# Editing an antibody against the magnetosome protein MamB

The surface this antibody covers on MamB, from Magnetospira sp., takes in one face of a helix, the neighbouring strands and their adjoining loops. The binder is an Fv, made of heavy and light variable domains.

The target sequence is: MGSSHHHHHHSSGLVPRGSHMNDVLVDAYNIAKDSQHVHGVHYIRGRNVGEDVHLDINIYVDADLKVFESDLVADAIRRKIEAEVDHVRDVHVGVTPVRIAA

The starting design is: VH: EVQLQQSGPGLVKPSQTLSLTCAISGDSVSSRGSFWNWIRQSPSRGLEWLGRTYYSSSWRNDYAVSVKSRITINPDTSKNQFSLQLNSVTPEDTAVYYCARPPDNDGNKWNPNTLGVWGQGTMVTVSS VL: QAVVTQPASVSGSPGQSITISCTGTSSDIGGNVYISWYQQHPGKAPKLIIYENSKRPSGISYRFSGSKSGNTASLTISGLQAEDEANYYCSSYFDNDSFGGGTKVTVL

Predicted complex (target, then binder):
Amino acid sequence: MGSSHHHHHHSSGLVPRGSHMNDVLVDAYNIAKDSQHVHGVHYIRGRNVGEDVHLDINIYVDADLKVFESDLVADAIRRKIEAEVDHVRDVHVGVTPVRIAA
Amino acid sequence: EVQLQQSGPGLVKPSQTLSLTCAISGDSVSSRGSFWNWIRQSPSRGLEWLGRTYYSSSWRNDYAVSVKSRITINPDTSKNQFSLQLNSVTPEDTAVYYCARPPDNDGNKWNPNTLGVWGQGTMVTVSS
Amino acid sequence: QAVVTQPASVSGSPGQSITISCTGTSSDIGGNVYISWYQQHPGKAPKLIIYENSKRPSGISYRFSGSKSGNTASLTISGLQAEDEANYYCSSYFDNDSFGGGTKVTVL
Repeated sequence: MGSSHHHHHHSSGLVPRGSHMNDVLVDAYNIAKDSQHVHGVHYIRGRNVGEDVHLDINIYVDADLKVFESDLVADAIRRKIEAEVDHVRDVHVGVTPVRIAA
Repeated sequence: EVQLQQSGPGLVKPSQTLSLTCAISGDSVSSRGSFWNWIRQSPSRGLEWLGRTYYSSSWRNDYAVSVKSRITINPDTSKNQFSLQLNSVTPEDTAVYYCARPPDNDGNKWNPNTLGVWGQGTMVTVSS
Repeated sequence: QAVVTQPASVSGSPGQSITISCTGTSSDIGGNVYISWYQQHPGKAPKLIIYENSKRPSGISYRFSGSKSGNTASLTISGLQAEDEANYYCSSYFDNDSFGGGTKVTVL
């Protein structure tokens, strides 16, 4: 019971696990995928902690991006996920550099 | 258990539209976290990802650049299936077409880009 | 365009180990991209046997192992059996990405 009834119109009403996780994972994926300088999502990992999901996302960025630029990208995604995704907590956004073909 | 059952004609004339359907059992086409893919396989080019559809607040599509101008993938929630339409086909579009979905995530990780559940395949020949 | 390459064929005797390579350009396999492996028997759909370079889905035999070093991923089949005779495909996911050309495994 509980927070699975949050304002995601597609949340399961009676199953507290699983339905929150999938909603969090898909919503976070779309935020990361659509973000500036992101060339894809390497992996997403969620862990249930009570009613909340602790989230670990890794994104692909251009290997030529400077360290501070990749940090800004990761921080922007973290803030947007924390602001827009219900039931999420302790969001970590990691980066994986990849060489982009010309 | 999730199963994918394909249907559609095996012969299409050049310049026409190839149209296939993938029926889903054991899951919902609108299920969050399920990404519904089409892949094709030809003897000369091997396996080739074409695109996908999935639900997240709204229906979303990703299409391979090589077919983006000609492809449409649509869900049908009332029939619990999704379709492939490929316009203006040529003999180069002759292939076995597969639908596929990522594997179940029964742990704390999710990998939407692998293909764990596959339909049986449909051989489509484009010929006059 | 294929951005990963595989040998066309590999053969081995029952009980032996064989290894299939998957080599990419620096932009596709370059150390950081996850690789998956699929097995396909004739007339059948592909079946996922390795994901995230080295992980096996439930129901996949321990005889299948994956690894990646530098720009090359490897699938090793130990204790080779007749049922392992099939085509094997590697796939890299980076930007709605590509499959290798496939490797036919023959059991002698």

Nothing here has been made or tested in a laboratory, so structures and binding effects alike are predictions. H: and L: mark the binder's heavy and light chains, and unprefixed residues belong to MamB. Numbering is sequential along each chain rather than by an antibody scheme.

At the start, the heavy chain covers the helix from Asp23 to Asp34 and reaches the strand at Ile44 and Gly46. The light chain lies over His39, His42, Tyr43, Tyr60 and the stretch from Thr96 to Ile100. Each mutant is built on the running best and compared with it.

## L:Asn32Tyr

Does L:Asn32Tyr tend to improve or spoil binding? It is predicted to do neither, and the starting design remains the running best.

In CDR-L1, L:Asn32 packs against Thr96 and hydrogen-bonds to His42 and the Pro97 backbone. Tyrosine keeps only the packing, which suggests those bonds are dispensable here.

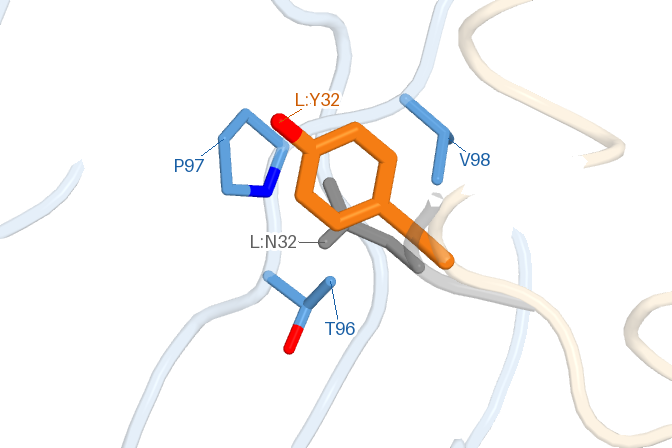
L:Asn32Tyr is shown near Thr96, Pro97 and Val98, with the old side chain gray, the new one orange and target residues blue. These views use one predicted model apiece and draw its polar contacts as dashes; the text goes by what most predictions agree on, which may be fewer bonds.

## L:Phe94Leu + L:Asp95His

What does L:Phe94Leu + L:Asp95His do to the interaction? It tightens it greatly in the prediction, and this mutant becomes the running best.

In CDR-L3, L:Phe94 touches His39, Tyr60, Val98 and Ile100, while the smaller leucine keeps to Tyr60 and Val98. L:Asp95 only grazes His39, but histidine packs against it and forms a backbone-to-backbone hydrogen bond as the binder shifts. Leucine may leave room for that closer approach, though this mutant cannot divide the credit.

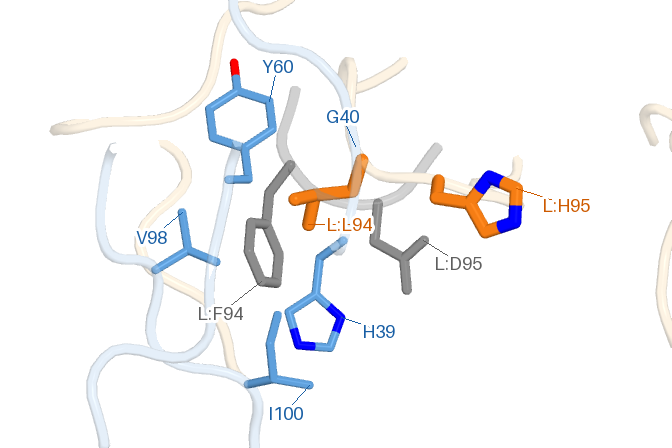
L:Phe94Leu + L:Asp95His is shown with His39, Gly40, Tyr60, Val98 and Ile100.

## H:Arg60Asn + L:Tyr34Asn

Is it true that H:Arg60Asn + L:Tyr34Asn would impair recognition? Yes, predicted recognition is impaired, and the pair is dropped.

H:Arg60 in CDR-H2 rests against Asn30. L:Tyr34 in CDR-L1 rests against His42, and its backbone bonds to Tyr60. The shorter asparagines hardly reach Asn30 and His42, and the pose moves. Lost reach at either site could be responsible.

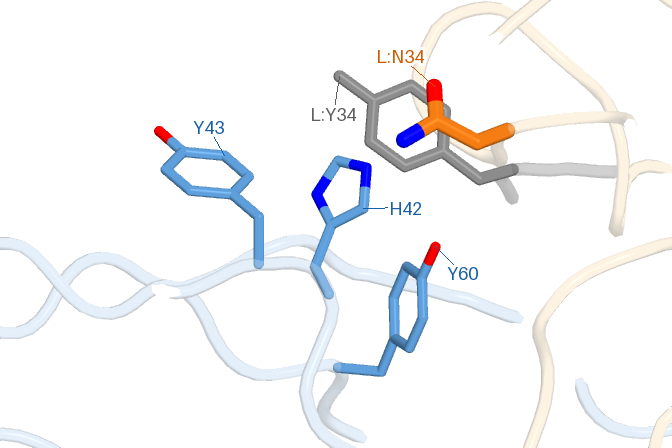
L:Tyr34Asn is shown with His42, Tyr43 and Tyr60.

## H:Ser34Tyr + H:Ser57Ala

Would H:Ser34Tyr + H:Ser57Ala count as affinity maturation? No, computed affinity erodes sharply, and both serines stay.

Position 34 in CDR-H1 has no lasting target contact with either side chain, and position 57 in CDR-H2 only brushes Asp27 before and after. Elsewhere, L:Tyr93 loses its packing against Tyr60, but the edited residues' own contacts do not explain the decline.

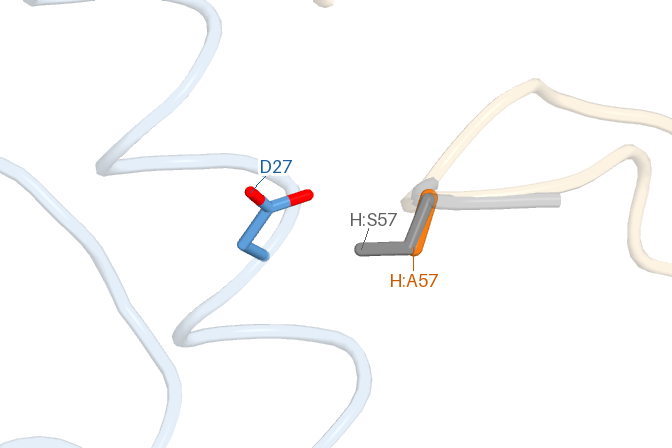
H:Ser57Ala is shown with Asp27.

## H:Asn111Phe + L:Ser58Asn

Does H:Asn111Phe + L:Ser58Asn improve or worsen binding? It worsens predicted binding a great deal and is set aside.

Neither site, in CDR-H3 and CDR-L2 respectively, holds a steady contact before or after. Yet the binder moves, and H:Tyr54 lets go of Lys33. An indirect effect on loop shape is possible.

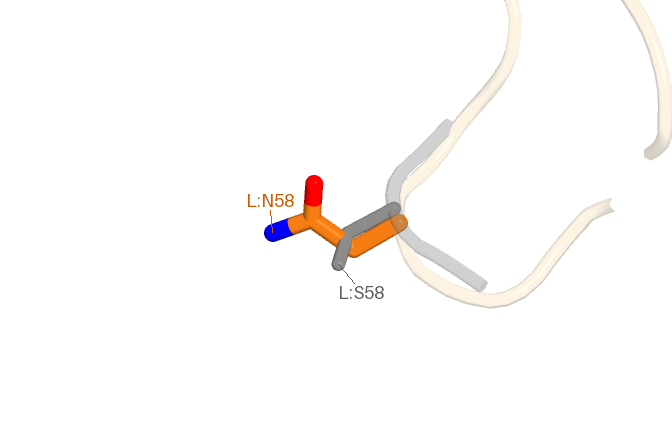
L:Ser58Asn is shown with the old binder laid onto the new pose and no target residue close enough to draw.

## H:Gly33Arg + H:Asn111Lys

Would you expect H:Gly33Arg + H:Asn111Lys to loosen the binder's hold? Yes, the modelled hold is far looser, and the running best stands.

H:Gly33 in CDR-H1 just skims Val26, and H:Asn111 has no regular partner. The mutant cannot be placed reliably, so its contacts are unknown. Two long, positive side chains might crowd the interface or distort their loops.

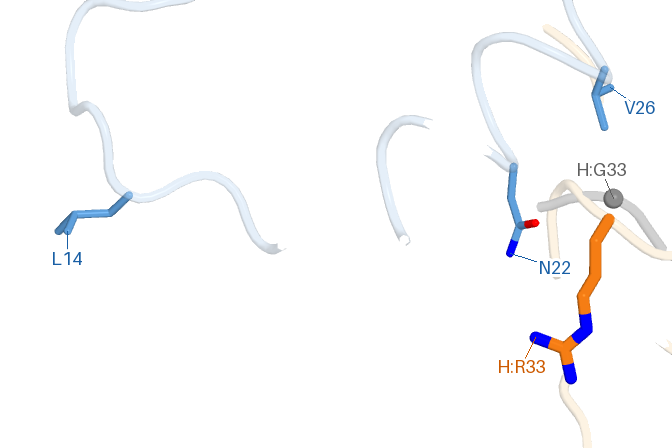
H:Gly33Arg is shown with Leu14, Asn22 and Val26.

## H:Phe35Trp + L:Asn32Arg

Is H:Phe35Trp + L:Asn32Arg likely to improve or spoil binding? It is predicted to spoil it badly, so neither edit is kept.

In CDR-H1, tryptophan keeps the phenylalanine's contact with Tyr29 but trades Val26 for Lys33. L:Arg32 retains Thr96, gives up the bond to Pro97 and gains contacts with His42 and Tyr60. The pose shifts, breaking hydrogen bonds from H:Arg52 to Tyr29 and from H:Tyr54 to Asn30. Added bulk may unseat the helix contacts, though neither edit is isolated.

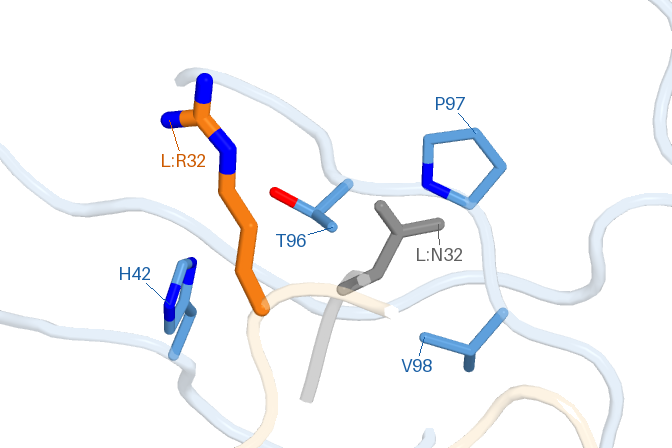
L:Asn32Arg is shown with His42, Thr96, Pro97 and Val98.

## H:Arg32Lys

What does H:Arg32Lys do to the interaction? It loosens the modelled interaction considerably, and arginine stays.

H:Arg32 in CDR-H1 forms salt bridges with Asp23 and Asp27 and meets Asn22 through packing and a backbone hydrogen bond. Lysine keeps the salt bridges and touches Val26, but loses Asn22 as the pose moves. Positive charge alone seems insufficient, and arginine's longer reach and flat tip may matter.

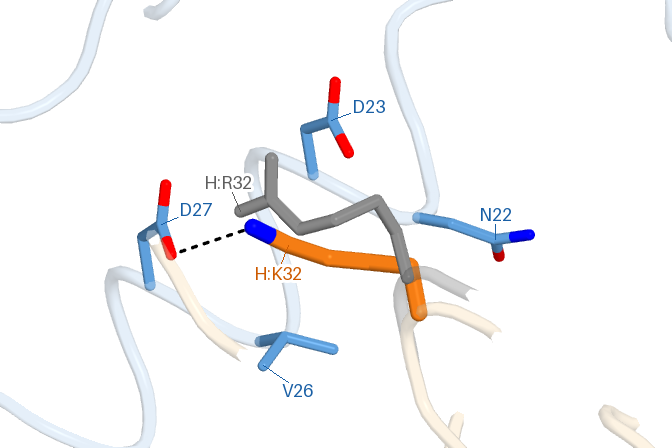
H:Arg32Lys is shown with Asn22, Asp23, Val26 and Asp27.

## L:Tyr93Leu

Is it fair to say that L:Tyr93Leu would impair recognition? Yes, computed recognition suffers severely, and the edit is discarded.

L:Tyr93 in CDR-L3 lies against Tyr60, whereas leucine finds no stable contact. Across the interface, H:Tyr54 also loses Lys33. The aromatic ring probably supplies reach and a flat packing surface that leucine lacks.

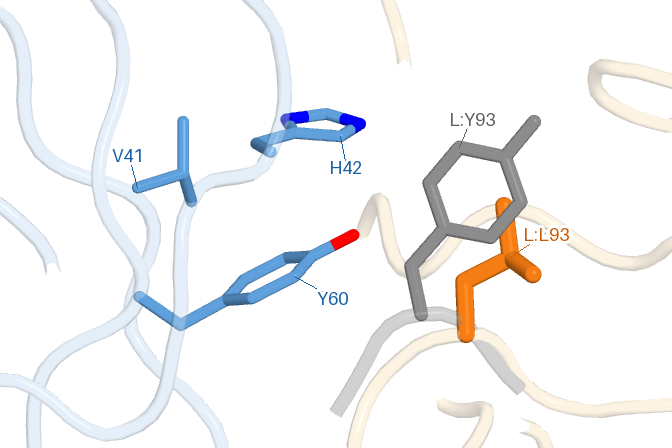
L:Tyr93Leu is shown with Val41, His42 and Tyr60.

## L:Tyr93Leu + L:Leu94Pro

Would L:Tyr93Leu + L:Leu94Pro mature affinity? No, predicted affinity falls steeply, and the running best is unchanged.

Position 93 again loses Tyr60. Proline at 94 keeps Tyr60 but gives up Val98, and the binder shifts. Since L:Tyr93Leu is already costly alone, proline's share is unclear.

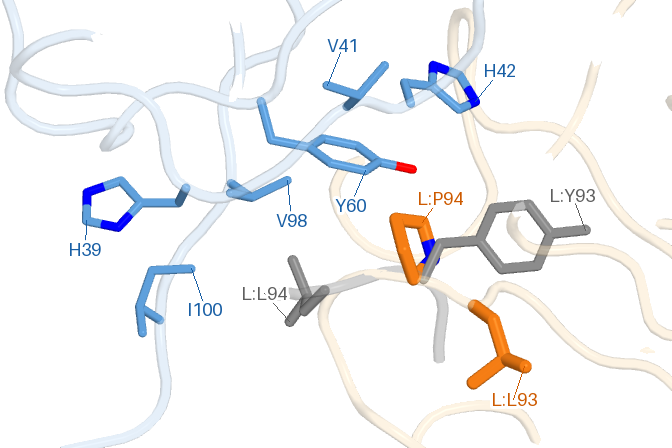
L:Tyr93Leu + L:Leu94Pro is shown with His39, Val41, His42, Tyr60, Val98 and Ile100.

## L:Leu94Phe

Does L:Leu94Phe improve or worsen binding? It worsens it greatly in the prediction, so leucine is retained.

This restores the original phenylalanine while keeping L:His95. The ring adds His39 to leucine's contacts with Tyr60 and Val98, while H:Tyr54 loses its packing against Asn30. Leucine therefore matters in its own right alongside L:His95, perhaps because it fits better despite touching less.

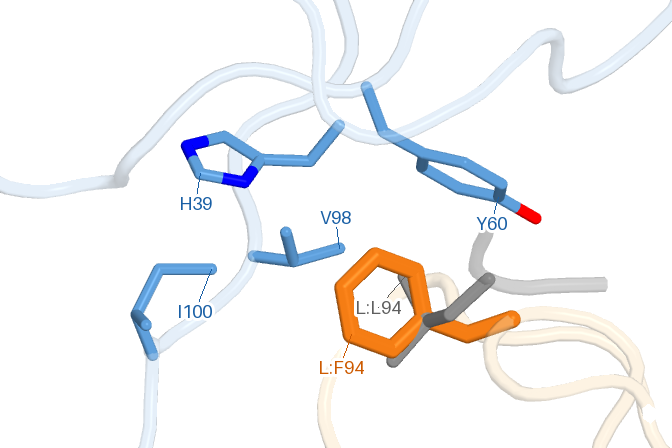
L:Leu94Phe is shown with His39, Tyr60, Val98 and Ile100.

## H:Tyr54Trp + H:Asn111Ile

Should H:Tyr54Trp + H:Asn111Ile loosen the hold on MamB? Yes, the predicted hold is much weaker, and the pair is left behind.

H:Tyr54 in CDR-H2 packs against and hydrogen-bonds to both Asn30 and Lys33. Tryptophan packs against Tyr29 and Lys33 but bonds only to Asn30, while isoleucine at 111 gains Tyr43. The pose shifts, and framework residue H:Asp62 loses its salt bridge to Lys33. The new packing may not repay these polar losses.

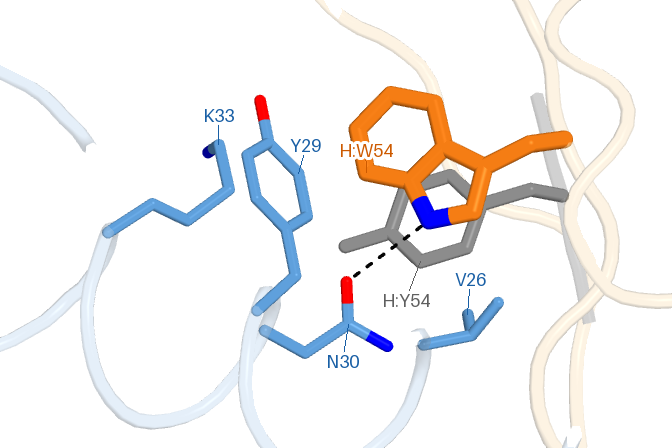
H:Tyr54Trp is shown with Val26, Tyr29, Asn30 and Lys33.

## H:Asn108Asp

Does H:Asn108Asp tend to improve or spoil binding? It is predicted to improve it, and this mutant becomes the running best.

In CDR-H3, asparagine lies against Gly46. Aspartate, similar in size but negative, instead packs against Arg45 and forms a salt bridge with it. That charge pairing plausibly drives the gain. As the pose adjusts, H:Asn111 bonds to the Val41 and His42 backbone, and H:Asn113 switches from Val41 to Tyr29.

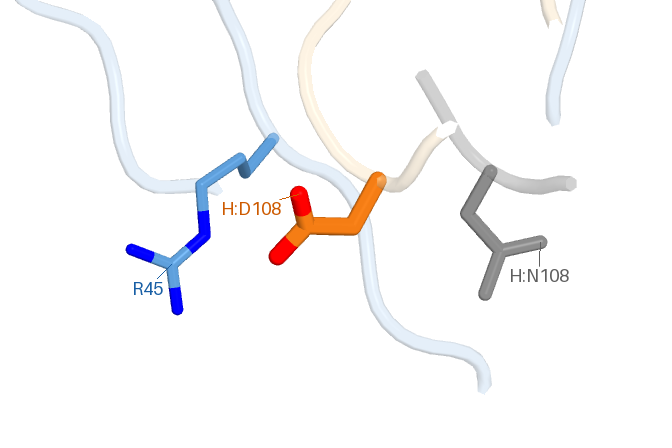
H:Asn108Asp is shown with Arg45, the old binder laid onto the new pose.

## H:Lys109Arg + L:Val33Leu

What happens to the interaction with H:Lys109Arg + L:Val33Leu? It loosens in the model, and neither edit goes forward.

H:Lys109 in CDR-H3 packs against Tyr43 and Arg45. Arginine loses that packing and puts positive charge near Arg45, which may be repulsive. In CDR-L1, leucine keeps valine's contacts with Tyr60 and Val98, but L:Leu94 loses Val98, possibly through crowding. Either edit could contribute.

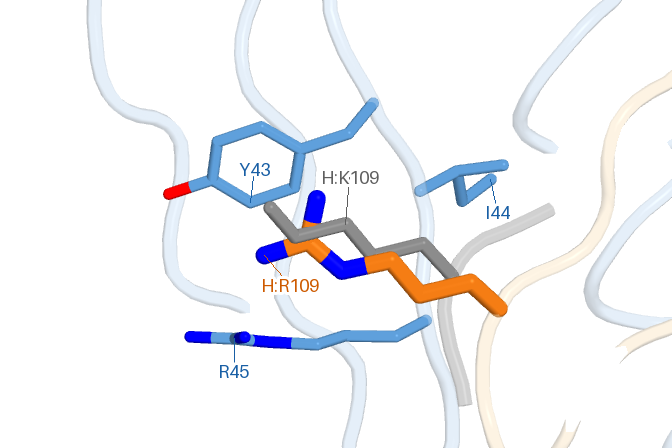
H:Lys109Arg is shown with Tyr43, Ile44 and Arg45.

## H:Arg60Gln + L:Lys55Glu

Is it true that H:Arg60Gln + L:Lys55Glu would impair recognition? Yes, predicted recognition declines, and the running best stands.

H:Arg60 now only grazes Asn30, and glutamine packs more closely against it. Position 55 in CDR-L2 has no persistent contact with either charge. These local changes do not explain the result, although H:Asp108 and H:Lys109 lose packing against Arg45 and Tyr43, respectively.

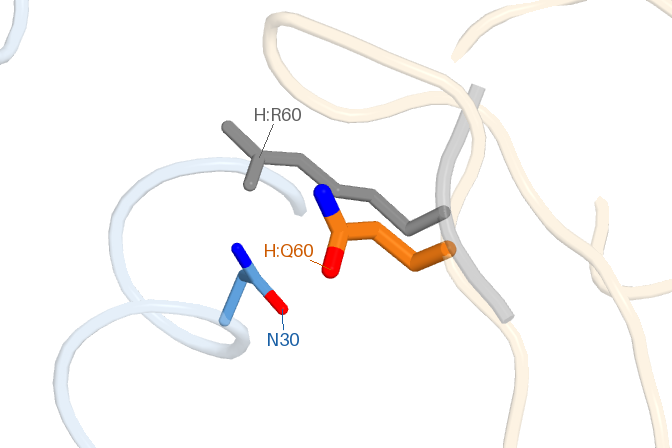
H:Arg60Gln is shown with Asn30.

## H:Arg52Gln + L:Leu94Gly

Would H:Arg52Gln + L:Leu94Gly be an affinity-maturing change? No, computed affinity drops sharply, and the pair is not kept.

Glutamine in CDR-H2 preserves the hydrogen bond to Tyr29 and removes a like charge near Lys33, but loses arginine's packing against Tyr29. Glycine at 94 gives up Val98 and scarcely meets Tyr60, and the pose moves. Lost packing at either site may outweigh any relief from repulsion.

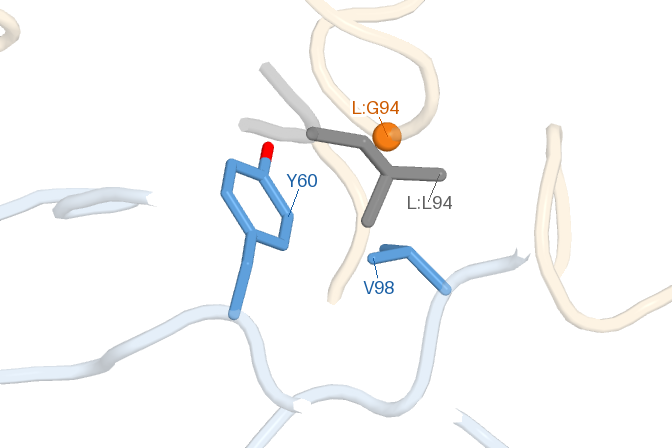
L:Leu94Gly is shown with Tyr60 and Val98, the old binder laid onto the new pose.

## The resulting design

The best design overall carries H:Asn108Asp + L:Phe94Leu + L:Asp95His. It is predicted to bind far better than the start, with a confidently modelled interface.

Its sequence is: VH: EVQLQQSGPGLVKPSQTLSLTCAISGDSVSSRGSFWNWIRQSPSRGLEWLGRTYYSSSWRNDYAVSVKSRITINPDTSKNQFSLQLNSVTPEDTAVYYCARPPDNDGDKWNPNTLGVWGQGTMVTVSS VL: QAVVTQPASVSGSPGQSITISCTGTSSDIGGNVYISWYQQHPGKAPKLIIYENSKRPSGISYRFSGSKSGNTASLTISGLQAEDEANYYCSSYLHNDSFGGGTKVTVL

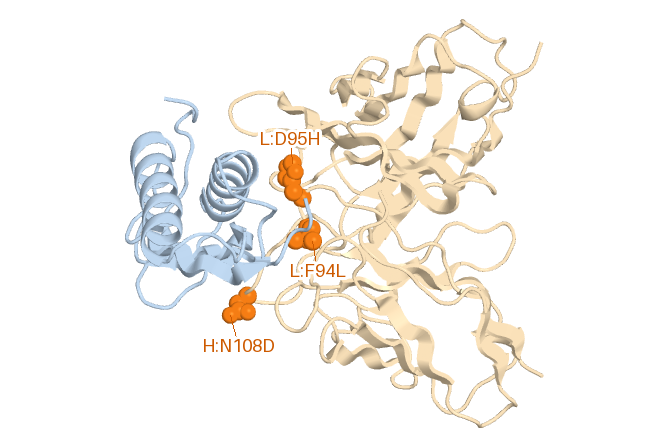
The whole final complex is shown with the target pale blue, the binder pale orange and side chains that differ from the start as orange spheres.

## What MamB wants from a binder

On the helix, the predictions favor arginine at H:32 beside Asn22 and Asp23. They also support keeping H:Phe35, H:Arg52 and H:Tyr54 around Val26, Tyr29, Asn30 and Lys33, although these are edited only in pairs. H:Trp110, never varied, bridges the helix and the strand at Ile44.

Along that strand, they favor an acidic H:108 facing Arg45, with H:Lys109 packing alongside and H:Asn111 bonding to the target backbone. Around Tyr60, they favor aromatic L:Tyr93 and medium-sized, aliphatic L:Leu94, which also meets Val98. L:His95 pairs with His39, though its separate contribution is untested.

The predictions argue against lysine at H:32, leucine at L:93 and phenylalanine at L:94. They also advise caution with larger rings against the helix and with edits to residues that make no steady contact. Matching a charge or adding a contact is not enough if the side chain fits its site less well.